# Nanobody substitutions against a bacterial DUF1232 protein

A glutamate on one of the target's helices lies at the center of this site, its negative charge meeting both polar and hydrophobic side chains of the binder. The target is a bacterial DUF1232 domain-containing protein, possibly a single domain of it, and the binder is a nanobody. All structures and effects on binding here are computed, and none has been tested by experiment.

Target sequence: MLMRISFDLSDNDLRHFNLIMREARSAAKKSAPEQIISATRDLLAKLENTKVPAFVEQRLELLQMMVAMVTDDEFKLPAPEVKRALHGLAYFVEPDDLIPDHIPGLGFLDDAIMIELVARDLQHELDAYRDFCQFRETRRTLGENDGREGWLDSRRRQLLERMRRRRKKKQRS

Starting nanobody: DVQLQASGGGSVQAGGSLRLSCVASQNIYSFLSVGWYRQVPGSQRERVALIVIDSPTYAGSVEGRFTISRDNAKNSIYLQMNNLKPEDSAVYYCRALDGSEYWGQGTQVTVSS

Predicted starting complex, target first:
């Protein structure tokens, strides 16, 4: 049986989740980047053994993409964008007593909302990474190995420039 | 719309191998993720193997025995299953996600002792 779940976030709901994100950013200043990444991977591994609703599982896949993006040695996400991503990921590192654990299924709704909000905040970074991965795999599948570092780096720079332009344009509106 | 067609199931003895295939009606690199799930009657469907972007992950119960892969030229997703155990018996479903979730019709795997 297929069930669709949809909900609207009010301005009060958005302020609530933005406050949670500010608290996570404050906590993230106390953690090294590799600690945030490692804890996020540990969380994903734990949830792999936990039965969660499909809508939560789908959002965890977005979280997996965020970790892949910040750790990809060929994409080499620049430091400012890594910092933005780590601030978002910090929420998931410390789901402690300040953000109560939830009953499986019901308790993950806030986490799914937070993942969605972080993904929207990083949409241009994630779009660039997705396009980079698709480009890289297409060239590998066609057997194009000559000058690999060169054409990967050329495409990387092109996509990162596009990313920064789109992000700057959105902020001005 | 997106159609996924799974095949390759069958019966094998414990310790044997099978390779599942899933053919997509569109470019499989357009999805956020592709993967394999399985279901035993009376239980919830569980994740077996998943590729998110370029990163494969596996359920702990199959790690080291199963390998997920893709072939872009054939728009296909594969699950190589080695050292099969009776507890691996289930209907296996391929799945793709791009904002919407798509499922194949399933293929039965039966492992006898």
């Amino acid at each position: 049986m297929l069930m669709r779940i949809s909900f609207d976030l009010s301005d009060n709901d958005l302020r609530h989740f933005n406050l949670i994100m500010r608290e996570a950013r404050s906590a993230a200043k106390k953690s090294a980047p590799e600690q945030i990444i490692s804890a996020t991977r540990d969380l994903l591994a734990k949830l792999e053994n936990t039965k969660v609703p499909a809508f939560v599982e789908q959002r965890l896949e977005l979280l997996q993409m965020m970790v892949a993006m910040v750790t990809d040695d060929e994409f080499k996400l620049p430091a400012p964008e890594v910092k933005r991503a780590l601030h978002g990921l910090a929420y998931f590192v410390e789901p402690d007593d300040l953000i109560p654990d939830h009953i499986p299924g019901l308790g993950f709704l806030d986490d799914a909302i937070m993942i969605e909000l972080v993904a929207r905040d990083l949409q241009h970074e994630l779009d660039a990474y997705r396009d980079f991965c698709q480009f890289r795999e297409t060239r590998r599948t066609l057997g194009e190995n000559d000058g690999r570092e060169g054409w990967l780096d050329s495409r990387r720079r092109q996509l990162l420039e596009r990313m920064r332009r789109r992000r700057k344009k959105k902020q001005r509106s | 719309d997106v159609q996924l067609q799974a095949s390759g199931g069958g019966s094998v003895q414990a310790g044997g191998s099978l390779r599942l295939s899933c053919v997509a009606s569109q470019n499989i690199y357009s999805f956020l993720s592709v993967g394999w799930y399985r279901q035993v009657p009376g239980s919830q469907r569980e994740r077996v193997a998943l590729i998110v972007i370029d990163s494969p992950t596996y359920a702990g119960s199959v790690e080291g025995r199963f390998t997920i892969s893709r072939d872009n030229a054939k728009n296909s997703i594969y699950l190589q299953m080695n050292n099969l155990k009776p507890e691996d018996s289930a209907v296996y479903y391929c799945r793709a996600l791009d904002g919407s979730e798509y499922w194949g019709q399933g293929t039965q795997v039966t492992v006898s002792s």

Numbering is sequential along each chain, with no antibody scheme applied. The central glutamate is target Glu61. The site extends over the helical residues from Glu48 to Met65 and a second stretch from Tyr129 to Leu142. Each step modifies the working design, the best one found up to that point.

## Step 1: Leu32→Trp + Val52→His

Binder Leu32, in CDR1, rests against target Glu61, Leu62 and Met65, while Val52, in CDR2, meets Glu61 and Gln64. The pair comes out behind in the prediction and is dropped. No reliable binding arrangement emerges. The large indole may not fit, or histidine may be too polar, but the effects cannot be separated.

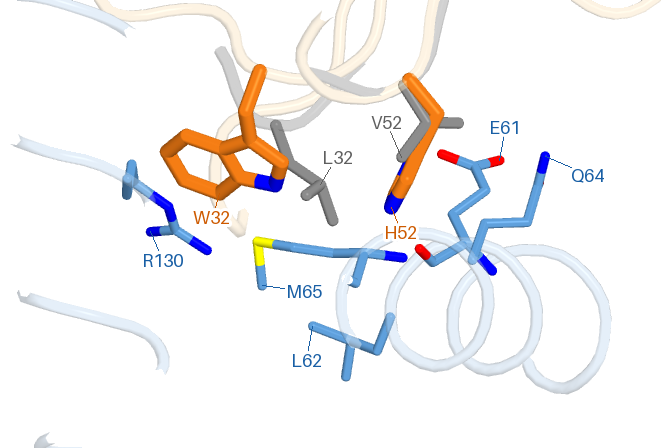
Leu32→Trp + Val52→His overlaid on the earlier pose near target Glu61, Leu62, Gln64 and Met65, with old side chains gray, new ones orange and target residues blue. Throughout, dashed lines are the polar contacts of just the one model drawn; only those that persist from model to model count as bonds in the text.

## Step 2: Ile53→Val + Leu97→Lys

Ile53 in the binder's CDR2 touches target Met65 and Cys133, and Leu97 in CDR3 lies against Gln58. This variant ranks far lower and is discarded. Its placement on the target is uncertain. Valine removes a carbon and lysine introduces a charge, so either could weaken hydrophobic packing.

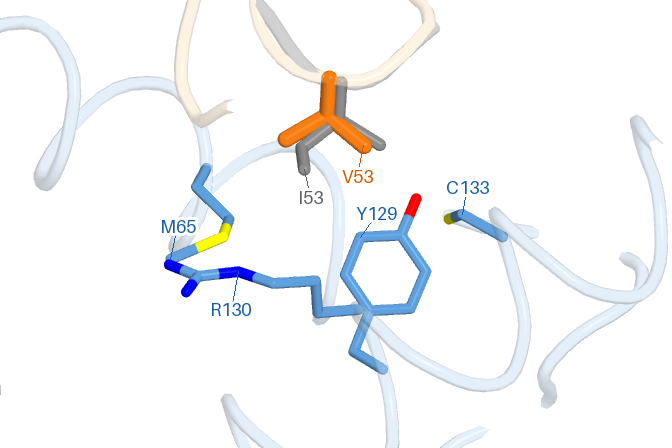
Ile53→Val overlaid on the earlier pose, with target Met65, Tyr129, Arg130 and Cys133.

## Step 3: Leu32→Val + Ser33→Gln

Binder Leu32 covers target Glu61, Leu62 and Met65, and its neighbor Ser33 hydrogen-bonds to Glu61. Replacing both is predicted to be very harmful, so both stay. The model finds no dependable pose. Valine may fall short of the hydrophobic surface, and glutamine may be too long for serine's place.

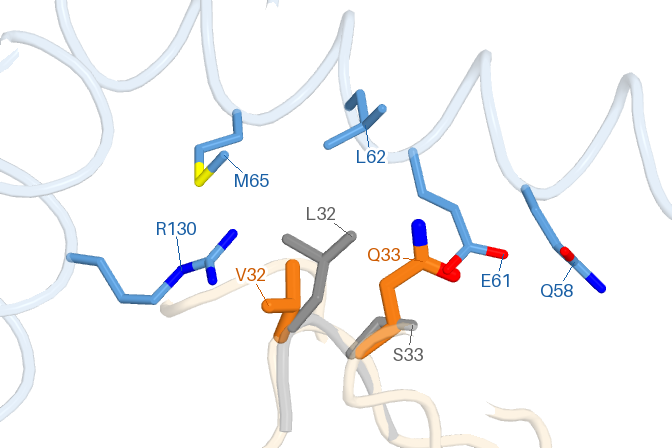
Leu32→Val + Ser33→Gln overlaid on the earlier pose, with target Gln58, Glu61, Leu62 and Met65.

## Step 4: Tyr29→Lys

The binder's Tyr29, in CDR1, leans on target Gln134 and Glu137. Lysine ranks lower and is not kept. The complex is too uncertain to show new contacts. Although a positive charge near Glu137 looks attractive, lysine may lack the flat surface that tyrosine offers.

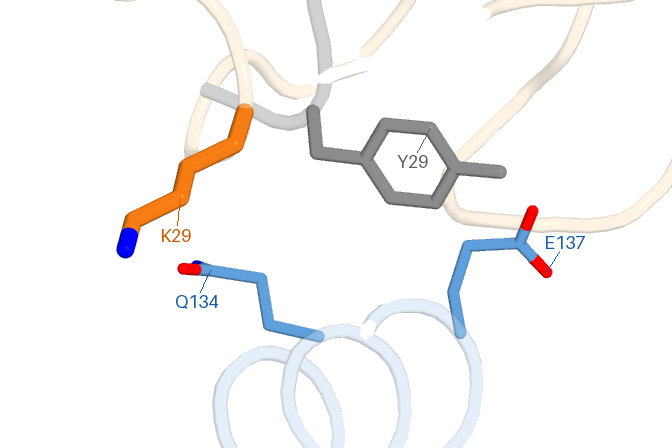
Tyr29→Lys beside target Gln134 and Glu137.

## Step 5: Asp54→Gln

Asp54 in the binder's CDR2 forms a salt bridge with target Arg136 but also sits near the like-charged Glu137. The substitution is predicted to be harmless, with no clear benefit, and aspartate stays. Gln54 hydrogen-bonds to Arg136. Elsewhere, binder Asn72 gains a hydrogen bond to Glu137, and binder Asp98 a salt bridge to Arg130. These gains and the relief of repulsion may offset the lost charge pair.

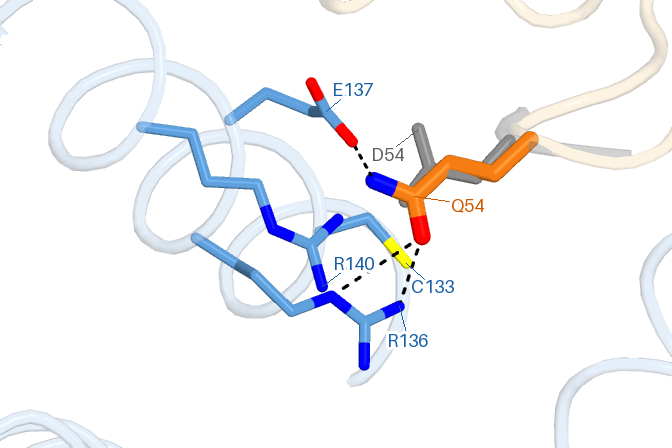
Asp54→Gln with target Cys133, Arg136, Glu137 and Arg140.

## Step 6: Tyr29→Phe + Val52→Ile + Thr57→Met

On the binder, Tyr29 contacts target Gln134 and Glu137, Val52 contacts Glu61 and Gln64, and Thr57 in CDR2 only grazes Glu48. The variant ranks about level with the working design and is not adopted. Phe29 and Ile52 keep the same partners, while Met57 settles against Glu48 and Gln64. Extra hydrophobic contact with these polar residues seems to offer little.

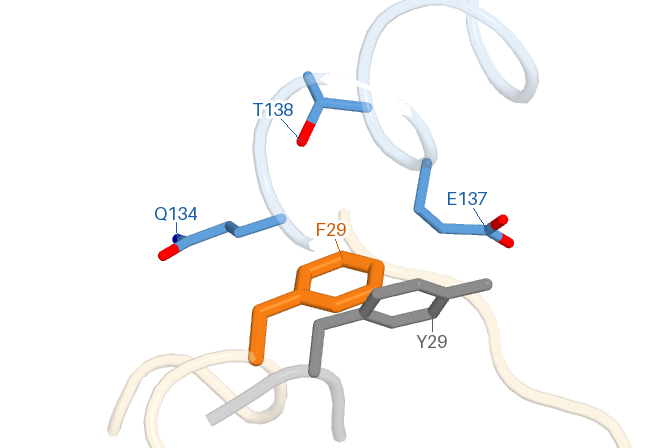
Tyr29→Phe with target Gln134, Glu137 and Thr138.

## Step 7: Leu32→Glu + Ile53→Pro + Pro56→Ile

Binder Leu32 touches target Glu61, Leu62 and Met65, Ile53 touches Met65 and Cys133, and Pro56 in CDR2 has no lasting partner. The combination comes out far behind in the prediction and is set aside. No convincing complex forms. A new carboxylate could repel Glu61, and relocating a proline could distort CDR2.

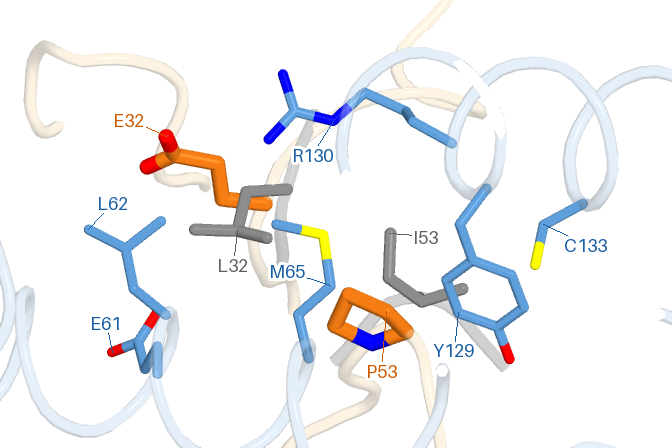
Leu32→Glu + Ile53→Pro overlaid on the earlier pose, with target Glu61, Leu62, Met65 and Cys133.

## Step 8: Leu32→Phe

Binder Leu32, in contact with target Glu61, Leu62 and Met65, now changes alone. Phenylalanine comes out far ahead in the prediction and enters the working design. It retains those partners and reaches Arg130. Binder Ile53 also gains contact with Tyr129, and framework Arg47 hydrogen-bonds to the backbone of Glu48. The ring probably fills the space between the two helical stretches better than leucine, without tryptophan's bulk.

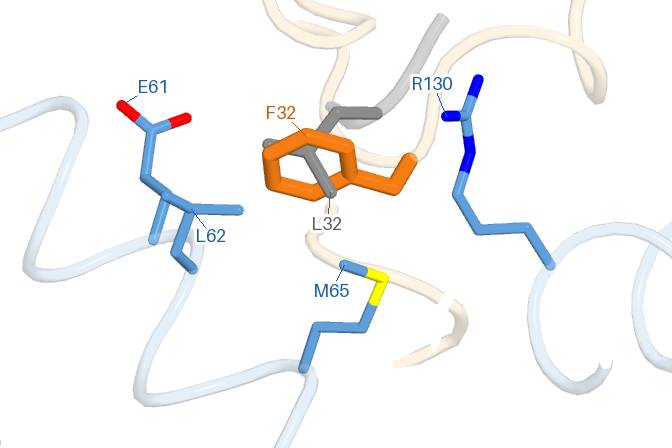
Leu32→Phe among target Glu61, Leu62, Met65 and Arg130.

## Step 9: Tyr29→Thr + Ser30→Thr + Ser33→Phe

In the binder's CDR1, Tyr29 meets target Gln134 and Glu137, Ser30 brushes Arg130 and Gln134, and Ser33 hydrogen-bonds to Glu61. The set ranks far lower and is abandoned. The pose is unresolved. Phenylalanine cannot supply serine's hydrogen bond, though the two threonines may also contribute.

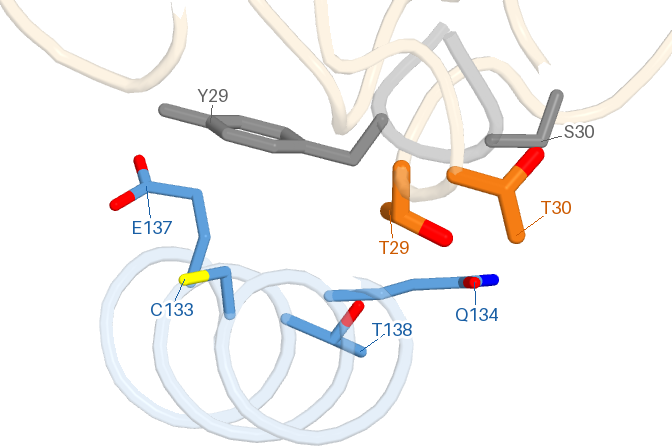
Tyr29→Thr + Ser30→Thr overlaid on the earlier pose, with target Cys133, Gln134, Glu137 and Thr138.

## Step 10: Arg95→Lys + Asp98→Phe

In the binder's CDR3, Arg95 makes a salt bridge with target Glu61, and Asp98 has a backbone hydrogen bond with Arg130. The prediction puts this pair far behind, leaving the working design unchanged. Without a trustworthy pose, the cause could be altered salt-bridge geometry or the removal of an acid near Arg130.

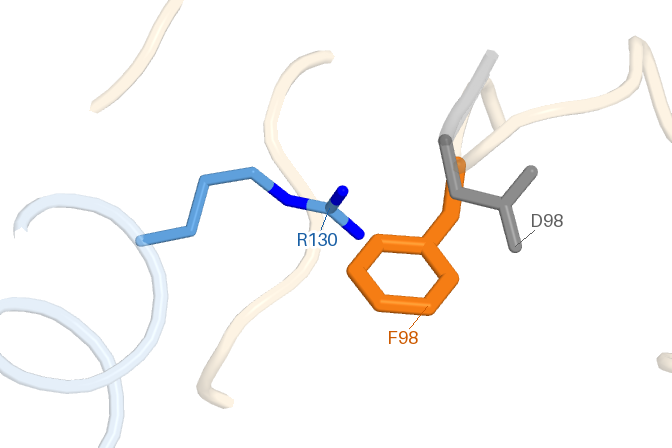
Asp98→Phe overlaid on the earlier pose beside target Arg130.

## Step 11: Leu50→Gly + Arg95→His + Asp98→Ile

Binder Leu50, in CDR2, lies against target Glu61, Arg95 pairs with that glutamate's charge, and Asp98 has its backbone bond to Arg130. Together the substitutions are predicted to be very harmful and are dropped. The nanobody has no well-defined placement. Glycine and the shorter, mostly neutral histidine plausibly leave Glu61 poorly supported, though Ile98 may share responsibility.

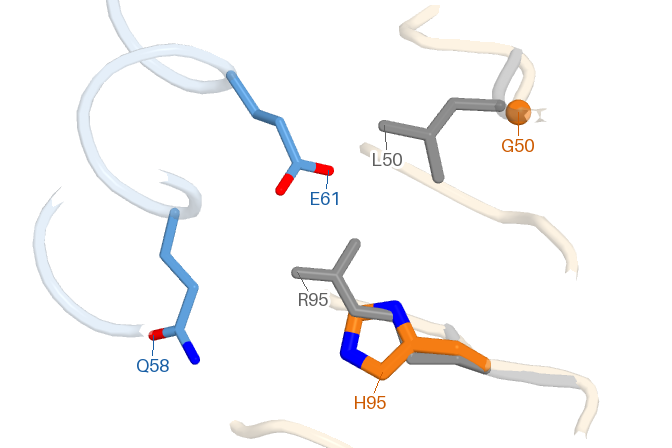
Arg95→His + Leu50→Gly overlaid on the earlier pose, with target Gln58 and Glu61.

## Step 12: Ser33→Asn

The binder's Ser33 hydrogen-bonds to target Glu61. Asparagine ranks far lower, so serine remains. No credible pose is found, even though an amide can donate hydrogen bonds. Glutamine and phenylalanine here also appeared in much lower-ranked variants, suggesting room for only a small side chain.

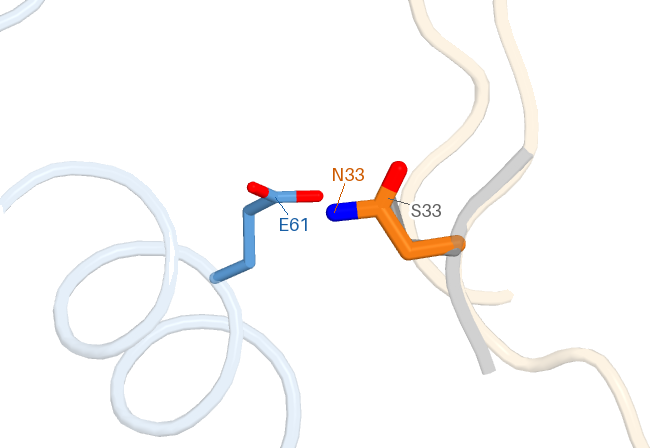
Ser33→Asn overlaid on the earlier pose beside target Glu61.

## Step 13: Arg95→Lys

Binder Arg95, the salt-bridge partner of target Glu61, is now replaced alone. Lysine comes out far behind in the prediction and is discarded. The binding arrangement becomes uncertain despite the conserved charge. Arginine's reach and its planar guanidinium, which can engage both carboxylate oxygens, probably matter. This substitution could by itself account for step 10.

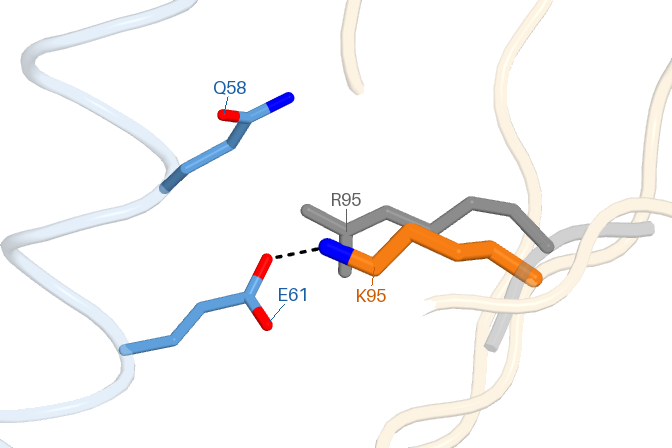
Arg95→Lys with target Gln58 and Glu61.

## Step 14: Ser30→Asp + Glu101→His

Binder Ser30 makes only glancing contact with target Arg130 and Gln134, while Glu101 in CDR3 hydrogen-bonds to Gln58. This pair is predicted to be very harmful and is not carried forward. No firm pose results. Histidine may disrupt the bond to Gln58, or aspartate may unsettle CDR1.

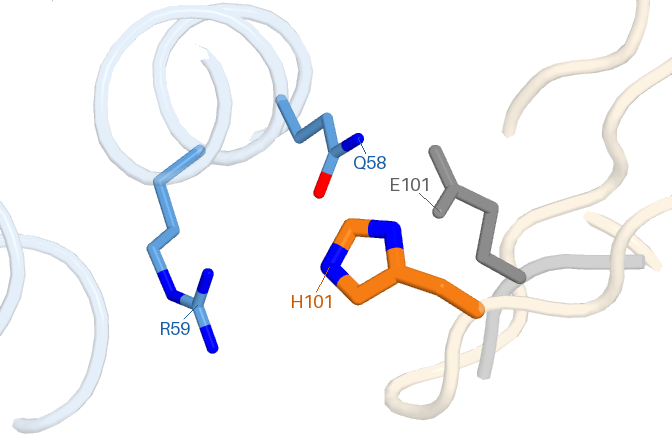
Glu101→His with target Gln58 and Arg59.

## Step 15: Leu50→Tyr + Tyr58→Asn

In the binder's CDR2, Leu50 rests on target Glu61, and Tyr58 scarcely reaches Glu48. The variant ranks higher and becomes the working design.

Tyr50 keeps the Glu61 contact, lies against Glu48 and Gln64, and hydrogen-bonds to both, while Asn58 stays peripheral. Binder Arg47 exchanges its bond to the Glu48 backbone for salt bridges with Glu48 and Glu61. Binder Val52 gains Met65, and Leu97 loses a contact with Glu61. A hydroxyl-bearing ring plausibly suits this polar patch, although neither substitution is tested alone.

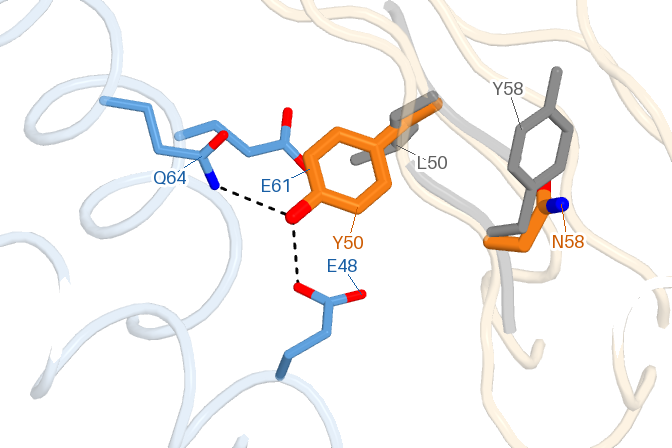
Leu50→Tyr + Tyr58→Asn with target Glu48, Glu61 and Gln64.

## Step 16: Tyr29→Arg + Asp54→Glu + Asn58→Tyr

Binder Tyr29 lies against target Gln134 and Glu137. Asp54 by now has only faint contact with Arg136, as does Asn58 with Glu48. The combination is predicted to be helpful and is kept.

Arg29 rests on Gln134 and makes a backbone hydrogen bond with it. Glu54 forms a salt bridge with Arg136, though it sits near the negative Glu137, and the restored Tyr58 has no steady partner. Binder Arg95 adds a salt bridge to Glu57, and Leu97 regains Glu61. Glutamate's extra length may help, and arginine may offer a flat surface that lysine lacked, but the contributions are not isolated.

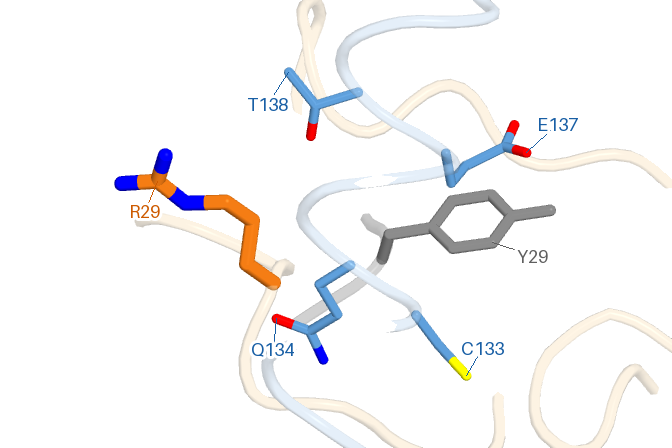
Tyr29→Arg with target Cys133, Gln134, Glu137 and Thr138.

## The resulting design

The design from step 16 is the best overall, ranking far higher than the start, with a confidently predicted interface. It carries Tyr29→Arg + Leu32→Phe + Leu50→Tyr + Asp54→Glu.

Final nanobody: DVQLQASGGGSVQAGGSLRLSCVASQNIRSFFSVGWYRQVPGSQRERVAYIVIESPTYAGSVEGRFTISRDNAKNSIYLQMNNLKPEDSAVYYCRALDGSEYWGQGTQVTVSS

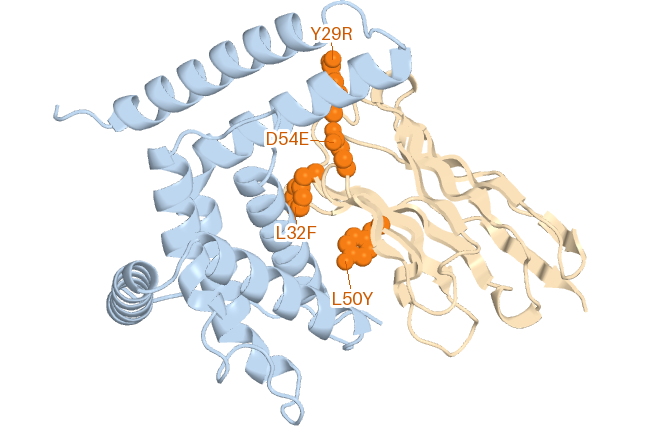
The whole final complex, with the target pale blue, the binder pale orange and side chains that differ from the start shown as orange spheres.

## What this target wants from a binder

The predictions favor arginines at binder positions 47 and 95 facing target Glu57 and Glu61, with a small serine at 33 bonding to Glu61. Framework Tyr37 adds a hydrogen bond to Glu57, and binder Glu101 one to Gln58.

Around target Leu62 and Met65 they favor hydrophobic side chains, above all phenylalanine at binder position 32, supported by Val52 and Ile53. The polar patch at target Glu48 and Gln64 appears to suit tyrosine at position 50. Binder Arg29 and Glu54, supported only as part of a combined change, engage target Gln134 and Arg136.

The clearest substitutions to avoid are Ser33→Asn, Arg95→Lys and, less severely, Tyr29→Lys, each predicted to be harmful alone. Combinations that shrink positions 32, 50 or 53, or put tryptophan or an acid at 32, also rank lower. Near Glu61, the predictions favor a close match of shape as well as charge.